Nanobody mutations against a Chlamydiota ferredoxin-type protein

The surface this nanobody covers belongs to a 2Fe-2S ferredoxin-type domain-containing protein from Chlamydiota. It spans strands, loops and short helical stretches, and mixes nonpolar side chains with charged and polar ones. Every structure here is computed, and every effect on binding comes from how a structure prediction model scores the interface, not from measurement.

The target sequence, possibly one domain of a larger protein, is: MVKIKFHQAQKELNVSSGSEFLDIPGLPIQFGCKHGTCGTCSIRILCGMENLTKISPREGQTLKQKDLDPTHRLACQCAINGPVEIF

The starting nanobody is: QVQLVESGGGLVQAGGSLRLSCAASGAISSIALFTWFRQAPGKEREFVAAVIVSNGALTYLPSVKGRFTISRDNAKNTVYLQMSSLKPEDTAVYYCGGATAYDYYTGKSKTYWGQGTQVTVSS

This is the structural model for those sequences.
């Protein structure tokens, strides 16, 4: 089990390592296209960026196109393999 | 690597003010986000404030918004947390954090932490 903590929403979950964010019920995240192109699911990582799956070229392009700084990820493109703290 | 050293903690009466400093040294150009966290005895670590280096955007824990101000002095490589209207529930060890940007080529990022500075607010 690994912890996901949302500091703004004041919510904390424990999930299985390797869980995809799209498959975790109850996350305070708004999803849109789910293909890493629209940017609706962007989240700011406070700690634990290294515990998320690697950024693909598509996700990286979308982050850059949406002018999102490198502290962000697209949640729809992430699985969690260790503790992560999100704003 | 990056070194973060907090200072400015101490004992203060409720309603008082205190300014914490976080001196950053080393490879600080790699830091994309500066944070303040705090941890009270018997509690989990709590986010307090953050500043994004690239655009200066500020983020605060709702319970400290309006009382605490995070700022940076680029010339001194120092991050500050100005605390006012302090309450006993603000008593905690305050930690400065610095998170690197994600490196697309290596897939790496890292968070550096200071050793903490104690803030005690008496009633």

Numbering is sequential along each chain and follows no antibody scheme. Mutations are always in the binder, and each trial is made from, and compared with, the best design so far.

Trial 1 makes A101G in CDR3. The starting design has no reliable pose, so the alanine has no contacts to report. The predicted effect is positive, and G101 is carried forward. The glycine only grazes target M49, P70 and T71, so it probably helps by freeing space or allowing a backbone shape that lets the loop settle.

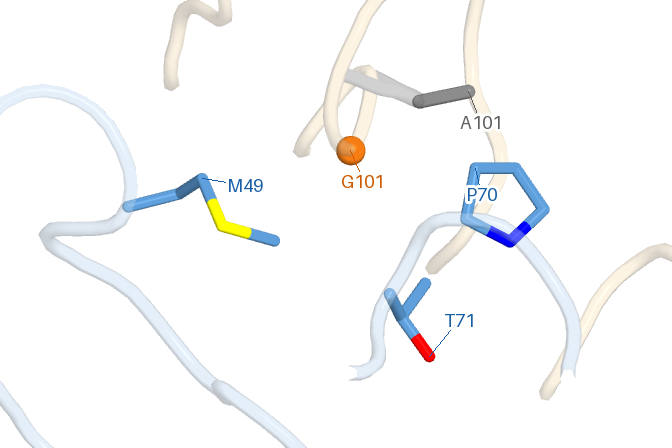
A101G near target M49, P70 and T71, with the old side chain gray, the new one orange and target residues blue. Throughout, dashed lines are the polar contacts of just the one model drawn; some don't hold up in repeat predictions, and the text doesn't count them.

Trial 2 combines S54G in CDR2 with G107N in CDR3. The serine brushes target D69, and the glycine brushes target K54 and I55. Computed binding stays about level, and neither mutation is kept. G54 has no steady contact, while N107 rests on target K54, and binder Y102 and Y104 pick up target M49 and P57 respectively. Extra contacts evidently need not bring a net gain.

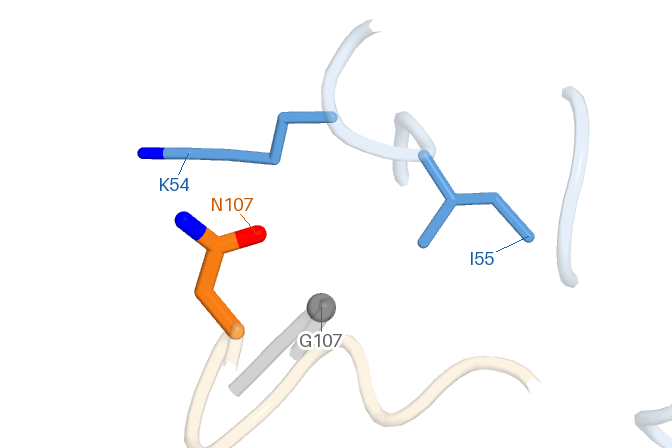
G107N with target K54 and I55.

Trial 3 tries G101D, replacing the glycine that lies lightly against target M49, P70 and T71. The variant is far inferior by the score and has no dependable pose. A charged side chain is probably hard to fit into this close, largely nonpolar spot, so glycine stays.

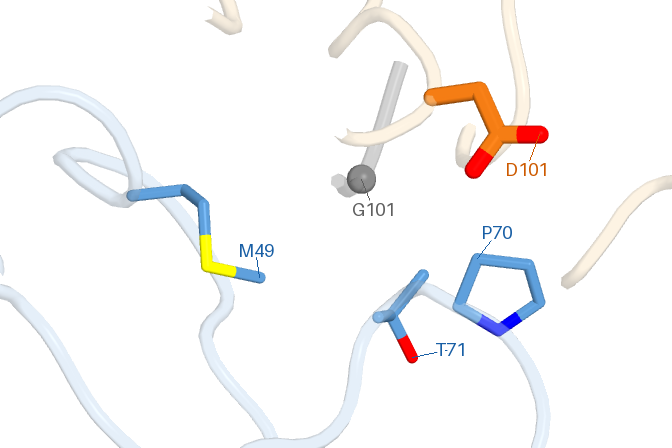
G101D with target M49, P70 and T71.

Trial 4 pairs T59A in CDR2 with T111F in CDR3. T59 sits against target F87, and T111 skims target C47, G48 and E50. The predicted effect is neutral, and the pair is set aside. A59 still meets F87, and binder P62 reaches target Q10. F111 gains target C47 as binder W113 loses it, which may amount to trading one aromatic contact for another.

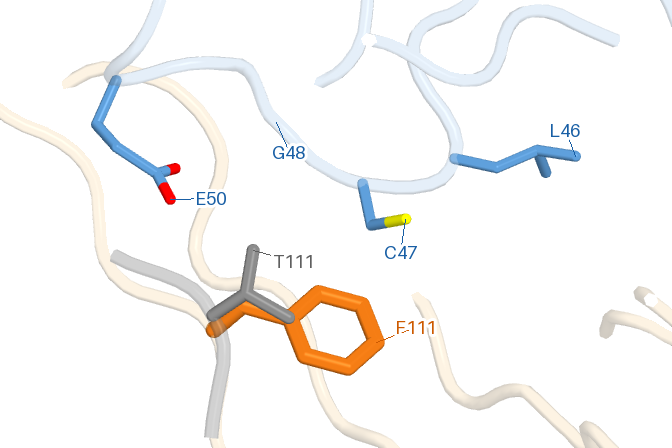
T111F with target L46, C47, G48 and E50.

Trial 5 introduces L33P in CDR1 and Y104R in CDR3. The leucine lies against target L46 and the tyrosine against target G60. Computed binding drops sharply, no trustworthy pose remains, and both are discarded. Proline restricts the backbone and gives up leucine's reach, while arginine replaces a flat ring with a flexible, charged chain. Either could be responsible.

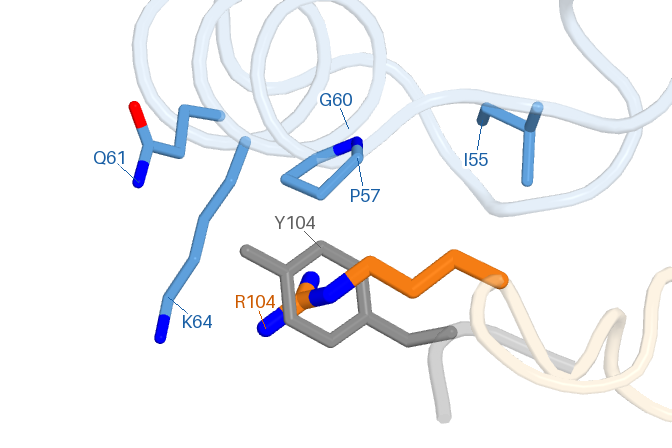
Y104R with target I55, P57, G60, Q61 and K64.

Trial 6 makes A32H in CDR1 together with T59V in CDR2. A32 only just reaches target P70 and T71, and T59 contacts target F87. This design is superior by the score and becomes the best so far. In a shifted pose, H32 lies against target D69, P70 and T71, and V59 against target H7, Q8 and F87. Binder I52 and A57 also reach F87, and binder L33 meets target R44. Binder E44 loses both a salt bridge to target K3 and an unfavorable approach to target E12, and binder R45 loses a backbone hydrogen bond to target K5. The ring may fill a gap, and valine's extra methyl may suit F87 better than a hydroxyl, but this trial cannot divide the credit.

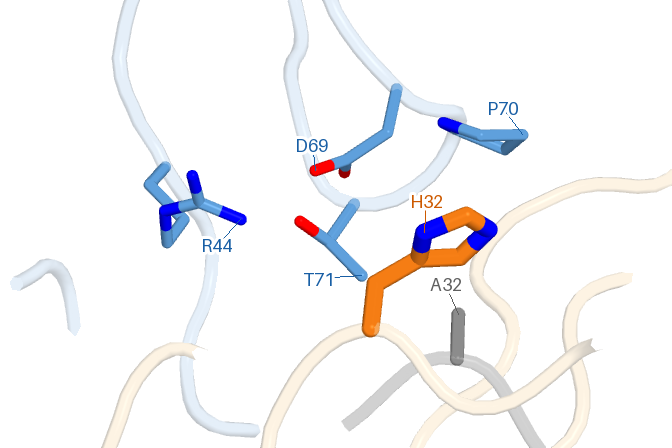
A32H with target R44, D69, P70 and T71.

Trial 7 applies H32A alone, removing the ring that covers target D69, P70 and T71. Computed binding goes down, so histidine stays. Alanine merely brushes P70 and T71, and the pose moves. Binder I52 and A57 leave target F87, binder L33 leaves target R44, and the salt bridge to target K3 returns. Histidine therefore contributes in its own right, apparently by helping to hold CDR2 over F87.

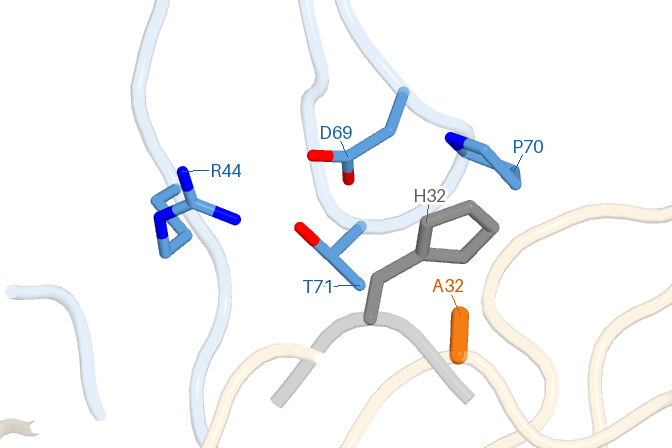
H32A with target R44, D69, P70 and T71.

Trial 8 tests V59W, where the valine touches target H7, Q8 and F87. The predicted effect is strongly negative, and the model no longer places the binder with confidence. Alanine, threonine and valine have all been accommodated here, so tryptophan is probably too large. Valine is retained.

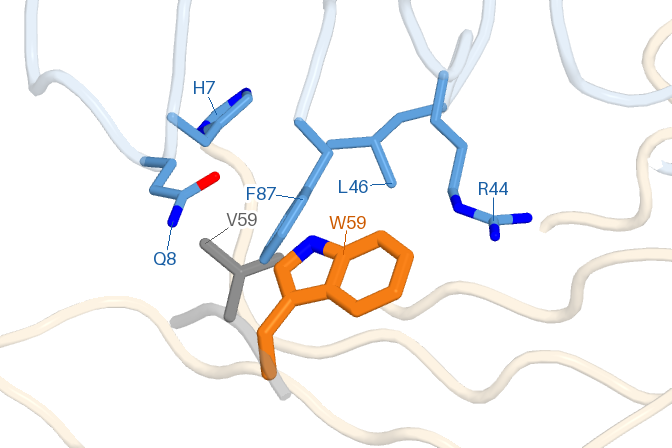
V59W with target H7, Q8, R44, L46 and F87.

Trial 9 makes Y102L in CDR3. The tyrosine contacts target I55, L63 and P70, and its backbone hydrogen-bonds to that of P70. Computed binding goes up, and L102 is adopted. Leucine keeps the hydrogen bond and nestles against target M49 and I55. Binder Y104 now gains target I55, L63 and P70, although binder L33 loses target R44 and T71. The smaller side chain seems to make room for the neighboring tyrosine, so that the two share this hydrophobic patch.

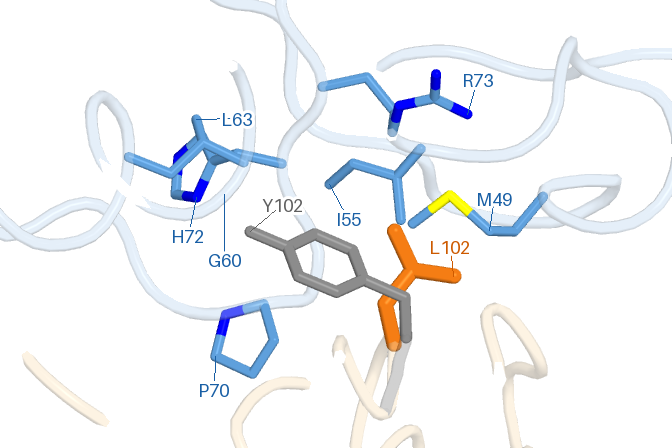
Y102L with target M49, I55, G60, L63, P70, H72 and R73.

Trial 10 puts alanine back with G101A, where the glycine is in slight contact with target P70 and T71. The result is inferior by the score, and glycine remains. A101 finds no steady partner and the pose shifts. Binder F37 gains target H7 and L46, but binder H32, I52 and V59 lose target D69, F87 and H7 respectively. As with aspartate, adding a side chain appears to disturb how the loop sits.

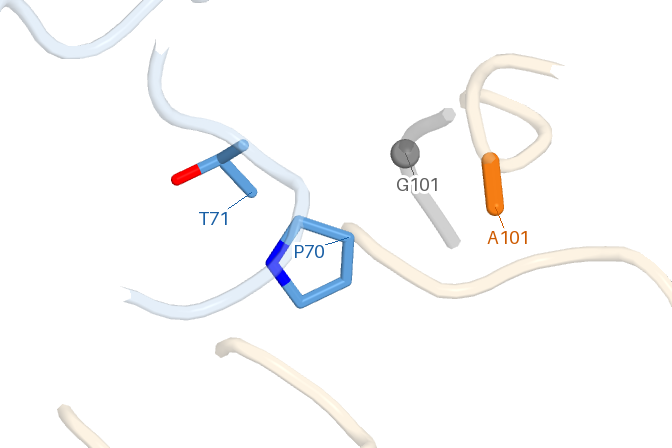
G101A with target P70 and T71.

Trial 11 tries I52M in CDR2, where isoleucine rests against target R44 and F87. Computed binding falls steeply, and the mutation is dropped. Methionine touches the same two residues, and binder S54 even gains a hydrogen bond to target D69, so the contacts do not explain the loss. A longer, more flexible chain may simply fit less well.

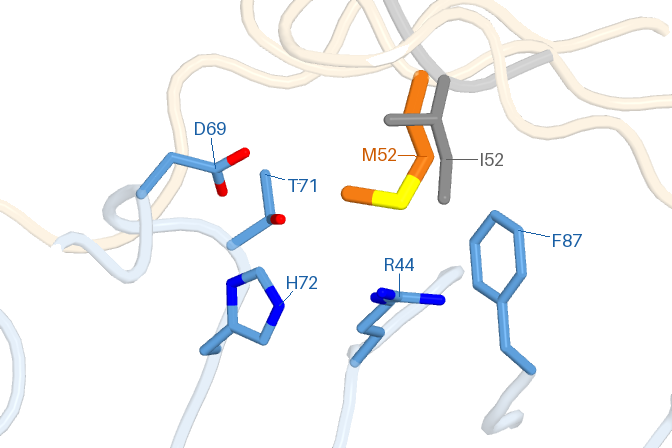
I52M with target R44, D69, T71, H72 and F87.

Trial 12 makes I52E, again replacing the isoleucine that meets target R44 and F87. The predicted effect is large and negative, so this too is rejected. Glutamate forms a salt bridge with R44, but it leaves F87 and comes close to the like-charged target D69. The pose changes, separating binder L33 from target L46 and binder V59 from target H7. The salt bridge apparently cannot repay the repulsion and the lost nonpolar contact.

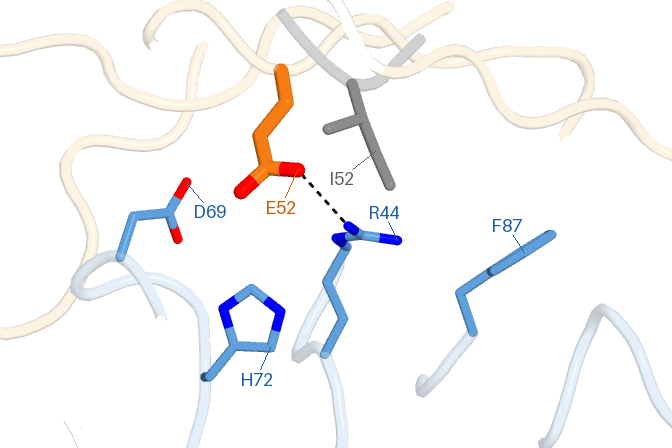
I52E with target R44, D69, H72 and F87.

Trial 13 shortens the same side chain, with its contacts to target R44 and F87, through I52V. By the score this variant is superior, and it becomes the best design so far. Valine keeps both contacts, and binder L33 now reaches F87 too. Taken with methionine and glutamate, this suggests a tight site that suits a short, branched, nonpolar residue.

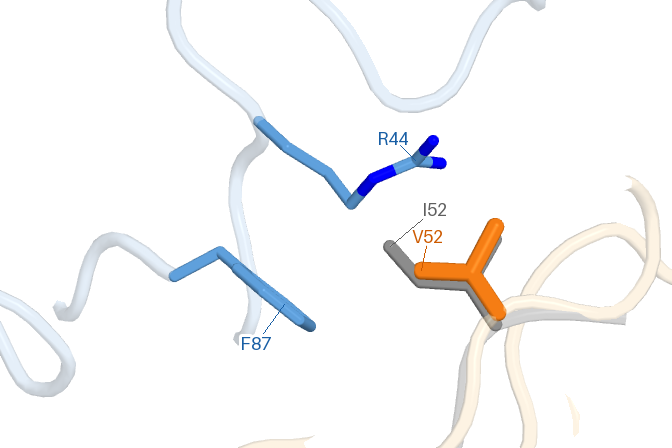
I52V with target R44 and F87.

Trial 14 makes A57S in CDR2, where the alanine's methyl lies against target F87. Computed binding goes down a long way, and alanine is kept. Serine has no steady contact, and in the altered pose binder L33 loses target L46 and F87 while binder H32 loses target D69. Binder E44 again pairs with target K3. A hydroxyl beside the phenyl ring may be enough to unsettle the nonpolar cluster.

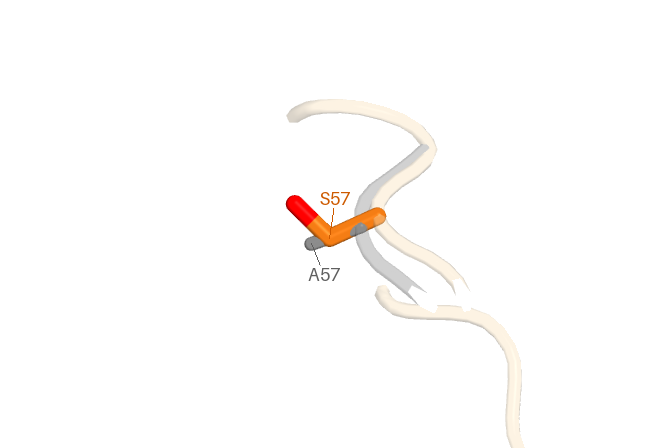
A57S, with the old binder laid onto the new pose and no target residue close enough to draw.

Trial 15 tests T111V in CDR3, where the threonine now has no steady contact with the target. The score is essentially unchanged, and threonine stays. Valine makes no lasting contact either, which likely explains the indifference.

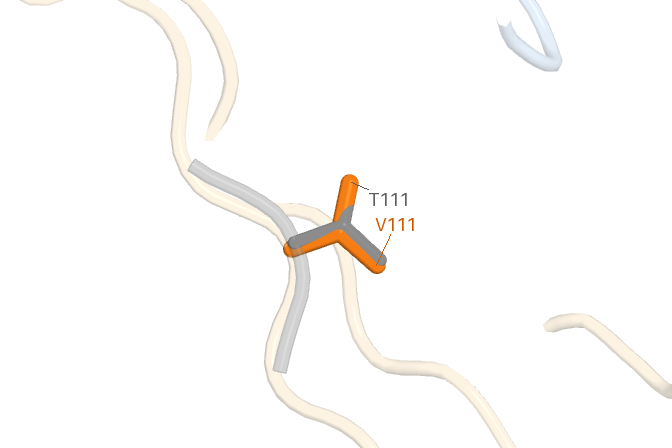
T111V, with no target residue close enough to draw.

Trial 16 makes S109R in CDR3, replacing a serine that sits against target M49. The predicted effect is heavily negative, and the mutation is not kept. Arginine touches M49 and target E50 but comes near the positive target R73. The pose shifts, and binder H32, L33 and V52 lose target D69, F87 and R44 respectively. Bulk and charge repulsion are both plausible causes.

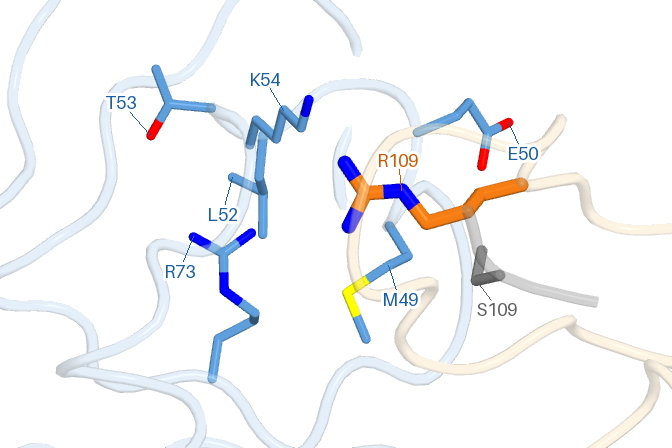
S109R with target M49, E50, L52, T53, K54 and R73.

The best design overall is the one from trial 13, carrying A32H, I52V, T59V, A101G and Y102L. It is far superior to the start by the score, and its interface is predicted with confidence. Its sequence is: QVQLVESGGGLVQAGGSLRLSCAASGAISSIHLFTWFRQAPGKEREFVAAVVVSNGALVYLPSVKGRFTISRDNAKNTVYLQMSSLKPEDTAVYYCGGATGLDYYTGKSKTYWGQGTQVTVSS

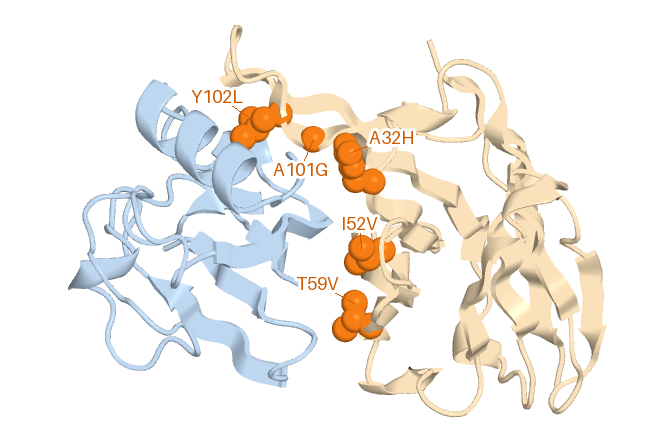
The whole final complex, with the target pale blue, the binder pale orange and side chains that differ from the start as orange spheres.

For this target, the predictions favor nonpolar cover of two patches. The first centers on target F87, with L46, R44, H7 and Q8 nearby. Binder L33, V52, A57 and V59 all meet F87, and compact, nonpolar side chains are preferred at 52, 57 and 59. Binder L58 adds a backbone hydrogen bond to target Q8, while framework F47 covers target H7 and L46 and framework F37 covers target C47.

The second patch comprises target M49, I55, L63 and P70. Here the predictions favor leucine at binder 102, with its backbone bond to P70, beside the ring of binder Y104, which also reaches target G60 and K64. They prefer glycine at binder 101, histidine over alanine at 32 against target D69 and P70, and serine over arginine at 109.

The modelled results argue against a side chain at binder 101, longer or bulkier residues at 52 and 59, a hydroxyl at 57, and L33P combined with Y104R. They also disfavor new charges that land near like charges on the target, such as D69 or R73, even when a salt bridge forms as well.